Side chains at the interface of a minibinder and a NUMOD4 protein

The surface we are looking at has two parts: a group of helices bearing aromatic and aliphatic side chains, and neighbouring strands and loops where aromatic rings sit among arginines and lysines. It belongs to a NUMOD4 domain-containing protein from Bacteroidales, and a two-helix minibinder of 63 residues covers it.

Here is the target: MDEIWKDIEGYEGLYQVSNLGRVKFLERKVASGYSAFRVIKEHIVTPRLKRGYHRIRLCKEGSKRFFFVHRLVADAFIPNMENKPTINHKDGIRNNNVVSNLEWATFHEQIVHSYDVLHRKKSMAHLGKFGKYHNRSKAVYQIINDEVIAEFGSIREATRATNINCSSIGRCCRGIQSEAGGYQWKYKEEE

And here is the starting binder: GDEAREFFRELVEQMRYVHRNMVEYVAERYENARDDGERRQAERDARELREFGREIARLARLL

Here is the predicted structure of the unmutated complex.
């Protein structure tokens, strides 16, 4: 996917946002001391994390405002024909602000999606497929009520998908601990 | 059973986390509103979010 840049509304000539979730400071002269100026070159602005979301400070005419990067991306690239009040990350990864991962959503849709993401993390087939394609790590099953609800290609992938401590998952797989994050965990049998 | 109660607890915690994030997003929309229309819409959305918050709080008390 080629990176496409668009002006941020209200910050034209100052900042742009990309379809890959990056924000750049556009080259310009800024005041430096009493009667001097300096040129600040174009550069990618580094966002900070707030509760897993990228947040960035934009400066205009001496004032500072904070924006979630996903808002900047969605405002620039995704029409909001139904005036939905919020933005959903389709994969549940809050700092993945590639435009294809974003959609405008109602509050109800956000709650439903959060539940679906929790259920999807319990489905090992989707996440385990990525793990199997990228490495030969030992796969793990996520289990509740004696039923396998997900398979991950590795303990690390299970941690990324569920936010459950990988040491705890590992202890469950080795039989040392009965549960991690409310689930049972077992290694997939090896050949 | 105990496993169903644990799942319900995790679900309620997920809902609270998502709700808090939606509150922050709507607050950012209010603070960065470009006109009165956007500001009033953010206020309406904040009212709806308060109703969701009350429902989540009721569910949490069942734990």
């Amino acid at each position: 996917m080629d990176e496409i840049w668009k002006d941020i509304e209200g910050y034209e000539g100052l900042y742009q946002v990309s379809n890959l979730g990056r924000v750049k400071f556009l080259e310009r002269k800024v005041a430096s001391g009493y009667s001097a100026f300096r040129v600040i070159k174009e550069h990618i602005v580094t966002p900070r994390l707030k509760r897993g979301y990228h947040r960035i400070r934009l400066c205009k005419e001496g004032s500072k405002r904070f924006f979630f990067v996903h808002r900047l991306v969605a405002d620039a690239f995704i029409p909001n024909m139904e005036n939905k009040p919020t933005i959903n990350h389709k994969d549940g990864i809050r700092n993945n602000n590639v435009v294809s991962n974003l959609e405008w959503a109602t509050f109800h849709e956000q709650i439903v999606h959060s539940y679906d993401v929790l259920h999807r993390k319990k489905s090992m087939a989707h996440l385990g497929k990525f793990g199997k394609y990228h490495n030969r790590s030992k796969a793990v099953y996520q289990i509740i009520n004696d039923e396998v609800i997900a398979e991950f290609g590795s303990i690390r992938e299970a941690t990324r998908a569920t936010n459950i401590n990988c040491s705890s998952i590992g202890r469950c797989c080795r039989g040392i601990q009965s549960e991690a994050g409310g689930y049972q965990w077992k290694y997939k049998e090896e050949e | 059973g105990d496993e169903a109660r644990e799942f319900f607890r995790e679900l309620v915690e997920q809902m609270r986390y998502v709700h808090r994030n939606m509150v922050e997003y709507v607050a950012e929309r209010y603070e960065n509103a470009r006109d009165d229309g956007e500001r009033r819409q953010a206020e309406r959305d904040a009212r709806e979010l308060r109703e969701f918050g009350r429902e989540i709080a009721r569910l949490a008390r069942l734990l």

All structures and outcomes here are computed rather than measured, with each substitution's effect inferred from a predicted interface. We compare each variant with the baseline, meaning the best design so far.

1. We begin with E6D, in the binder's first helix, where Glu6 has no steady contact with the target. A note on this one: predicted binding stays put. Asp6 finds no partner either, which probably explains why shortening the side chain matters so little. We keep Glu6.

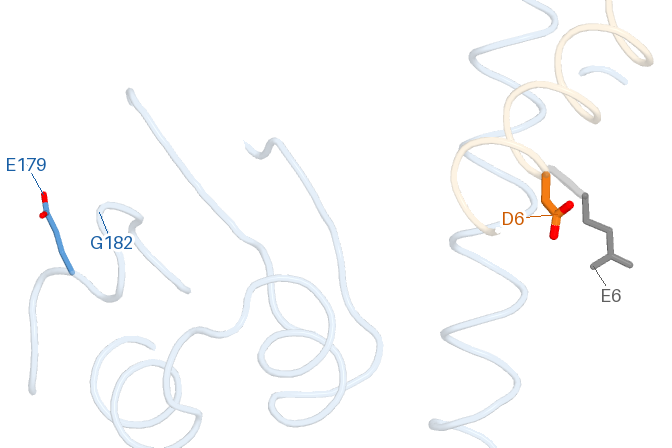
E6D, with the old side chain in gray, the new one in orange, and target Glu179 and Gly182 in blue. Dashes in these pictures mark polar contacts in a single prediction; the description keeps to bonds found in a majority of the models.

2. Next is Y25M, further along that helix, where Tyr25 rests against target Arg71, Thr86 and Ile87. In predicted binding, this variant far outperforms the baseline, and takes its place. Met25 settles against different target residues, Tyr53, Phe68 and His70, while binder Glu28 switches its salt bridge from target Arg71 to Arg55. A flexible, nonpolar chain seems to fit among these rings in a way that rigid tyrosine does not.

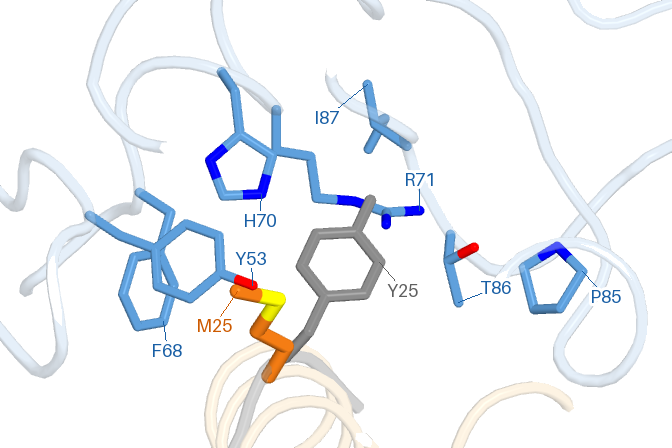
Y25M, with target Tyr53, Phe68, His70, Arg71, Thr86 and Ile87.

3. Y17D replaces a first-helix tyrosine that hydrogen-bonds to the backbone of target Arg51 and both touches and hydrogen-bonds to Arg94. When you put it into the binder, predicted affinity holds. Asp17 forms a salt bridge with target Arg94, but binder Gln14 and Arg29 lose hydrogen bonds to target Ser114 and the Pro85 backbone. The gains and losses may cancel, and the baseline is unchanged.

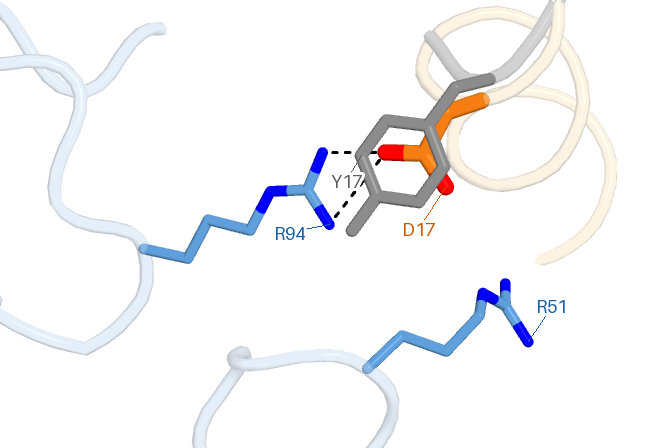
Y17D beside target Arg51 and Arg94.

4. M25E puts a charge where the binder's methionine meets target Tyr53, Phe68 and His70. For binding, the substitution is predicted to be harmful. Glu25 leaves those rings, pairing with target Arg71 and touching Thr86. The new salt bridge apparently cannot repay the lost nonpolar packing, so Met25 stays.

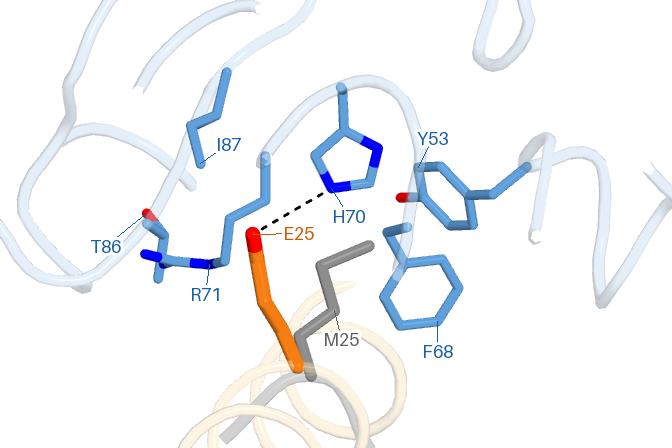
M25E, with target Tyr53, Phe68, His70, Arg71 and Thr86.

5. Now take F7L, near the start of the binder, where Phe7 lies against target Tyr115 and Lys122. The note here is that modelled binding stays about level. Leu7 only grazes Tyr115, suggesting that the phenyl ring's contacts add little. We carry on with Phe7.

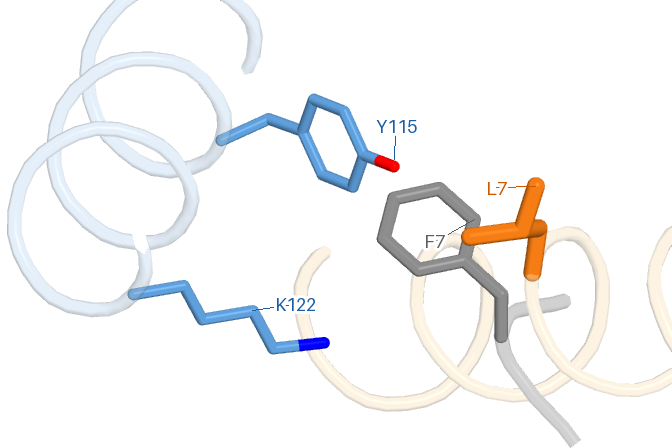
F7L beside target Tyr115 and Lys122.

6. E28L+F52I changes both binder helices. In the first, Glu28 pairs with target Arg55 and lies along the strand residues Phe66, Phe67 and Phe68, hydrogen-bonding to the backbone there. In the second, Phe52 touches target Phe107 and His108. This variant's computed binding outperforms the baseline, and we carry both substitutions forward. Leu28 sits against target Phe66 and Phe68, while Ile52 keeps its predecessor's partners. Leucine plausibly suits that aromatic stretch better than a carboxylate, but we cannot credit either substitution alone.

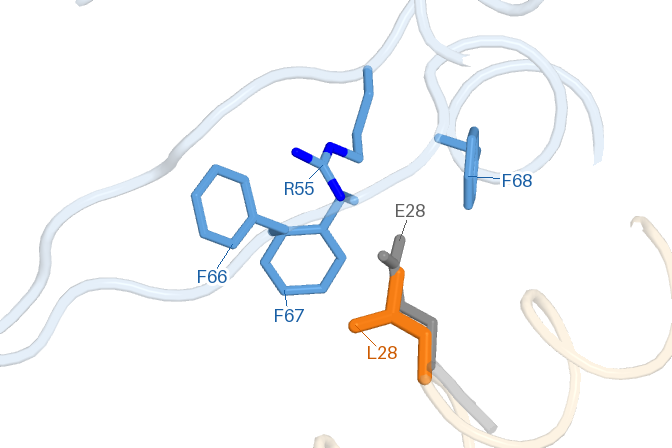
E28L, with target Arg55, Phe66, Phe67 and Phe68.

7. L49T alters a second-helix leucine that leans on target Phe107. When you put threonine here, predicted affinity falls sharply. Thr49 makes no steady target contact, and several contacts along the binder's first helix shift. Threonine is shorter, more polar and less at home in a helix, so it probably weakens the packing around Phe107. We retain Leu49.

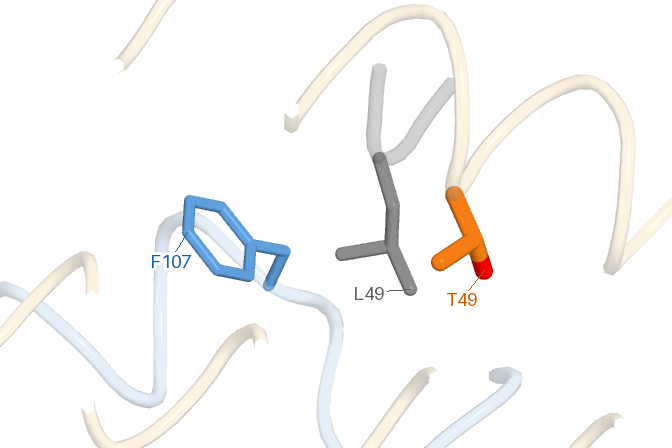
L49T beside target Phe107.

8. We return to Y17D, now in a binder carrying Leu28 and Ile52. Here Tyr17 touches target Arg51 and Arg94 and hydrogen-bonds to the Arg51 backbone. For predicted binding, the substitution is beneficial, and it joins the baseline. Asp17 again pairs with target Arg94, and binder Leu28 adds a contact with target Phe67. The two hydrogen bonds lost in variant 3 have already gone with variant 6, so perhaps the same salt bridge now comes at less cost.

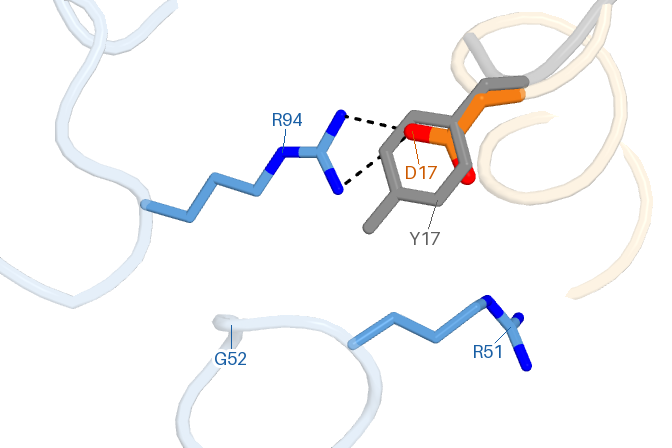
Y17D, with target Arg51, Gly52 and Arg94.

9. E24D shortens a first-helix glutamate that forms salt bridges with target Lys50 and Arg51. Our note on E24D: computed binding hardly moves. Asp24 loses both bridges and merely brushes Lys50. Such pairs may be worth little when water competes for the charges, though the contacts alone do not explain the result. Glu24 remains.

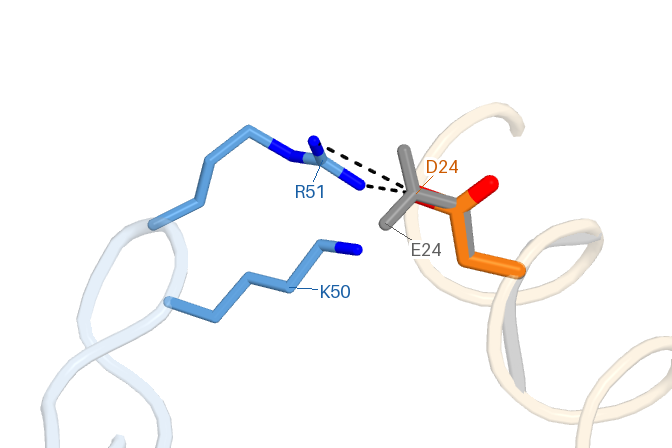
E24D near target Lys50 and Arg51, with the old binder laid onto the new pose.

10. R34Y takes us to the binder's loop, where Arg34 touches target Glu9 and forms a salt bridge with it. The variant's predicted binding underperforms the baseline by a wide margin. Tyr34 lies against target Arg65, and contacts rearrange well beyond the loop: target Arg94 loses binder Asp17 and takes up Asn21 and Glu24. The ring may draw the binder into a less favorable position, and we keep Arg34.

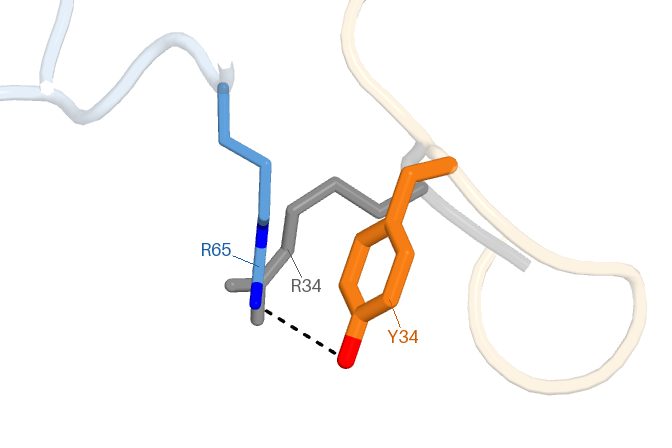
R34Y near target Arg65, with the old binder overlaid on the new pose.

11. In V18H+E48M, the first-helix Val18 starts out against target Ile111, and the second-helix Glu48 against target Phe107. When you put this pair into the binder, modelled affinity falls. His18 hydrogen-bonds to target Ser114 in place of the Ile111 contact, while Met48 still touches Phe107. Trading nonpolar packing for a polar bond could be the cost, though either substitution may contribute. Neither is kept.

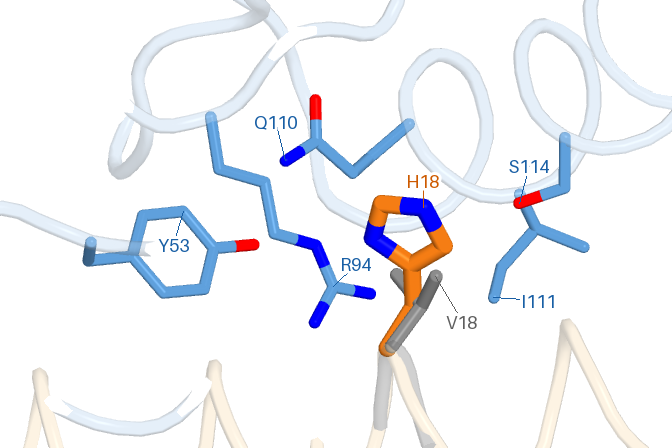
V18H, with target Tyr53, Arg94, Gln110, Ile111 and Ser114.

12. E55R+I56Y changes two second-helix residues at the fringe of the interface: Glu55 just reaches target His108, and Ile56 grazes target Ile111. For binding, the pair is predicted to be harmful. Arg55 has no steady partner, although Tyr56 makes fuller contact with Ile111. The contacts offer no clear explanation; the reversed charge or the added bulk might be responsible. The baseline stands.

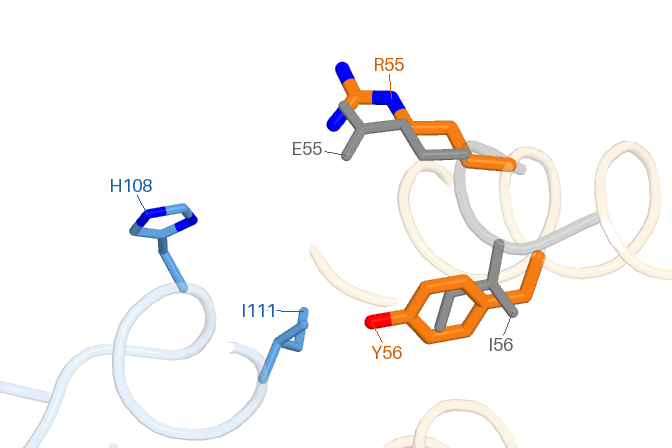
E55R+I56Y beside target His108 and Ile111.

13. Now consider L28F+E55A. Binder Leu28 lies along target Phe66, Phe67 and Phe68, and Glu55 skims target His108. In computed binding, this variant falls far short of the baseline and is set aside. Phe28 touches the same three rings and Ala55 has no steady contact, but binder Asn32 loses its hold on target Phe66 and Phe67, and binder Arg29 leaves target Arg71. The larger ring may push its neighbours away, although we cannot exclude a cost from removing Glu55.

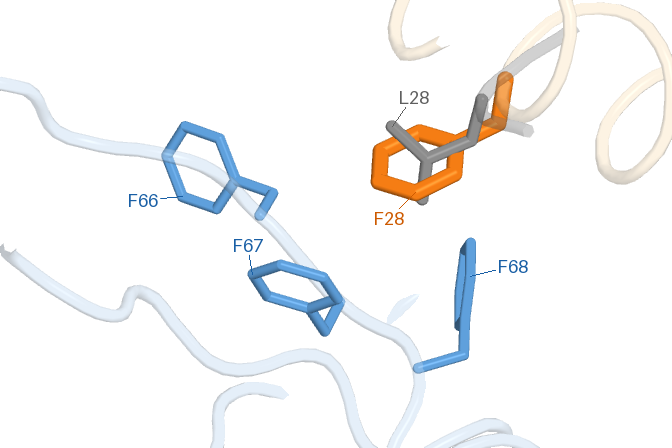
L28F, with target Phe66, Phe67 and Phe68.

14. R34N revisits the binder's loop arginine and its salt bridge to target Glu9. A note on R34N: predicted binding stays where it is, and so does the baseline. Asn34 gives up Glu9 and only brushes target Arg65. The salt bridge therefore looks dispensable, and the drop with R34Y more likely comes from introducing tyrosine than from removing arginine.

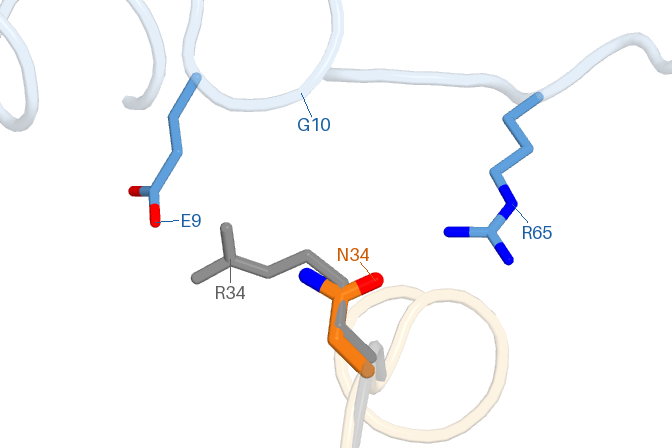
R34N, with target Glu9, Gly10 and Arg65.

15. R20M+E48R replaces the first-helix Arg20, which touches target Arg51 despite their shared positive charge, and the second-helix Glu48, which rests on target Phe107. This variant's modelled binding underperforms the baseline, so we keep neither substitution. Both new side chains retain those partners, while binder Ile52 loses target His108. Any relief from repulsion seems to be outweighed. Losing Glu48 is a possible cause shared with variant 11, but neither variant isolates it.

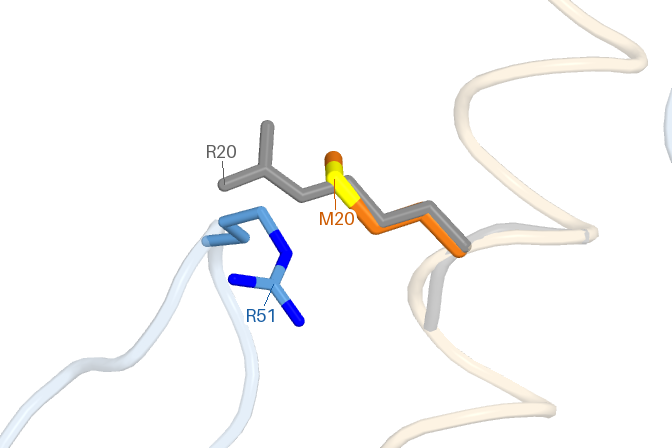
R20M beside target Arg51.

16. F7V trims binder Phe7, which in this baseline touches target Tyr115, Leu118 and Lys122. When you put valine there, predicted affinity holds. Val7 has no steady target contact, so, as with leucine, the ring appears to contribute little. The baseline keeps Phe7.

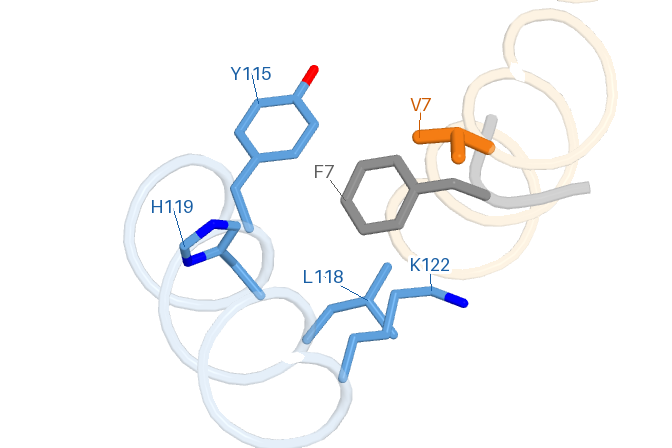
F7V, with target Tyr115, Leu118, His119 and Lys122.

The best design overall is variant 8, which carries Y17D+Y25M+E28L+F52I and is predicted, with a confidently modelled interface, to bind far better than the start.

Here is its sequence: GDEAREFFRELVEQMRDVHRNMVEMVALRYENARDDGERRQAERDARELREIGREIARLARLL

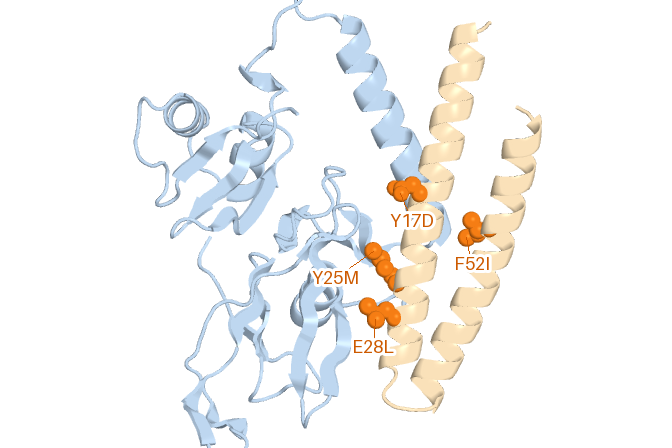
The whole final complex, with the target in pale blue, the binder in pale orange, and side chains that differ from the start as orange spheres.

So what does this target want from a binder? Above all, the predictions favor nonpolar side chains fitted to its aromatic patches. The clearest cases are binder Met25, against target Tyr53, Phe68 and His70, and binder Leu49, against target Phe107. Binder Leu28 and Ile52 are favored as a pair, one at each patch. With those in place, the predictions also prefer aspartate at binder position 17, opposite target Arg94.

Other contacts look more negotiable: the binder tolerates leucine or valine at 7, aspartate at 6 or 24, and asparagine at 34. The predictions argue against glutamate or tyrosine at 25, threonine at 49 and tyrosine at 34. More tentatively, since the evidence comes from paired substitutions, they favor keeping moderately sized aliphatic side chains at binder positions 18, 28 and 56, and leaving Arg20, Glu48 and Glu55 in place.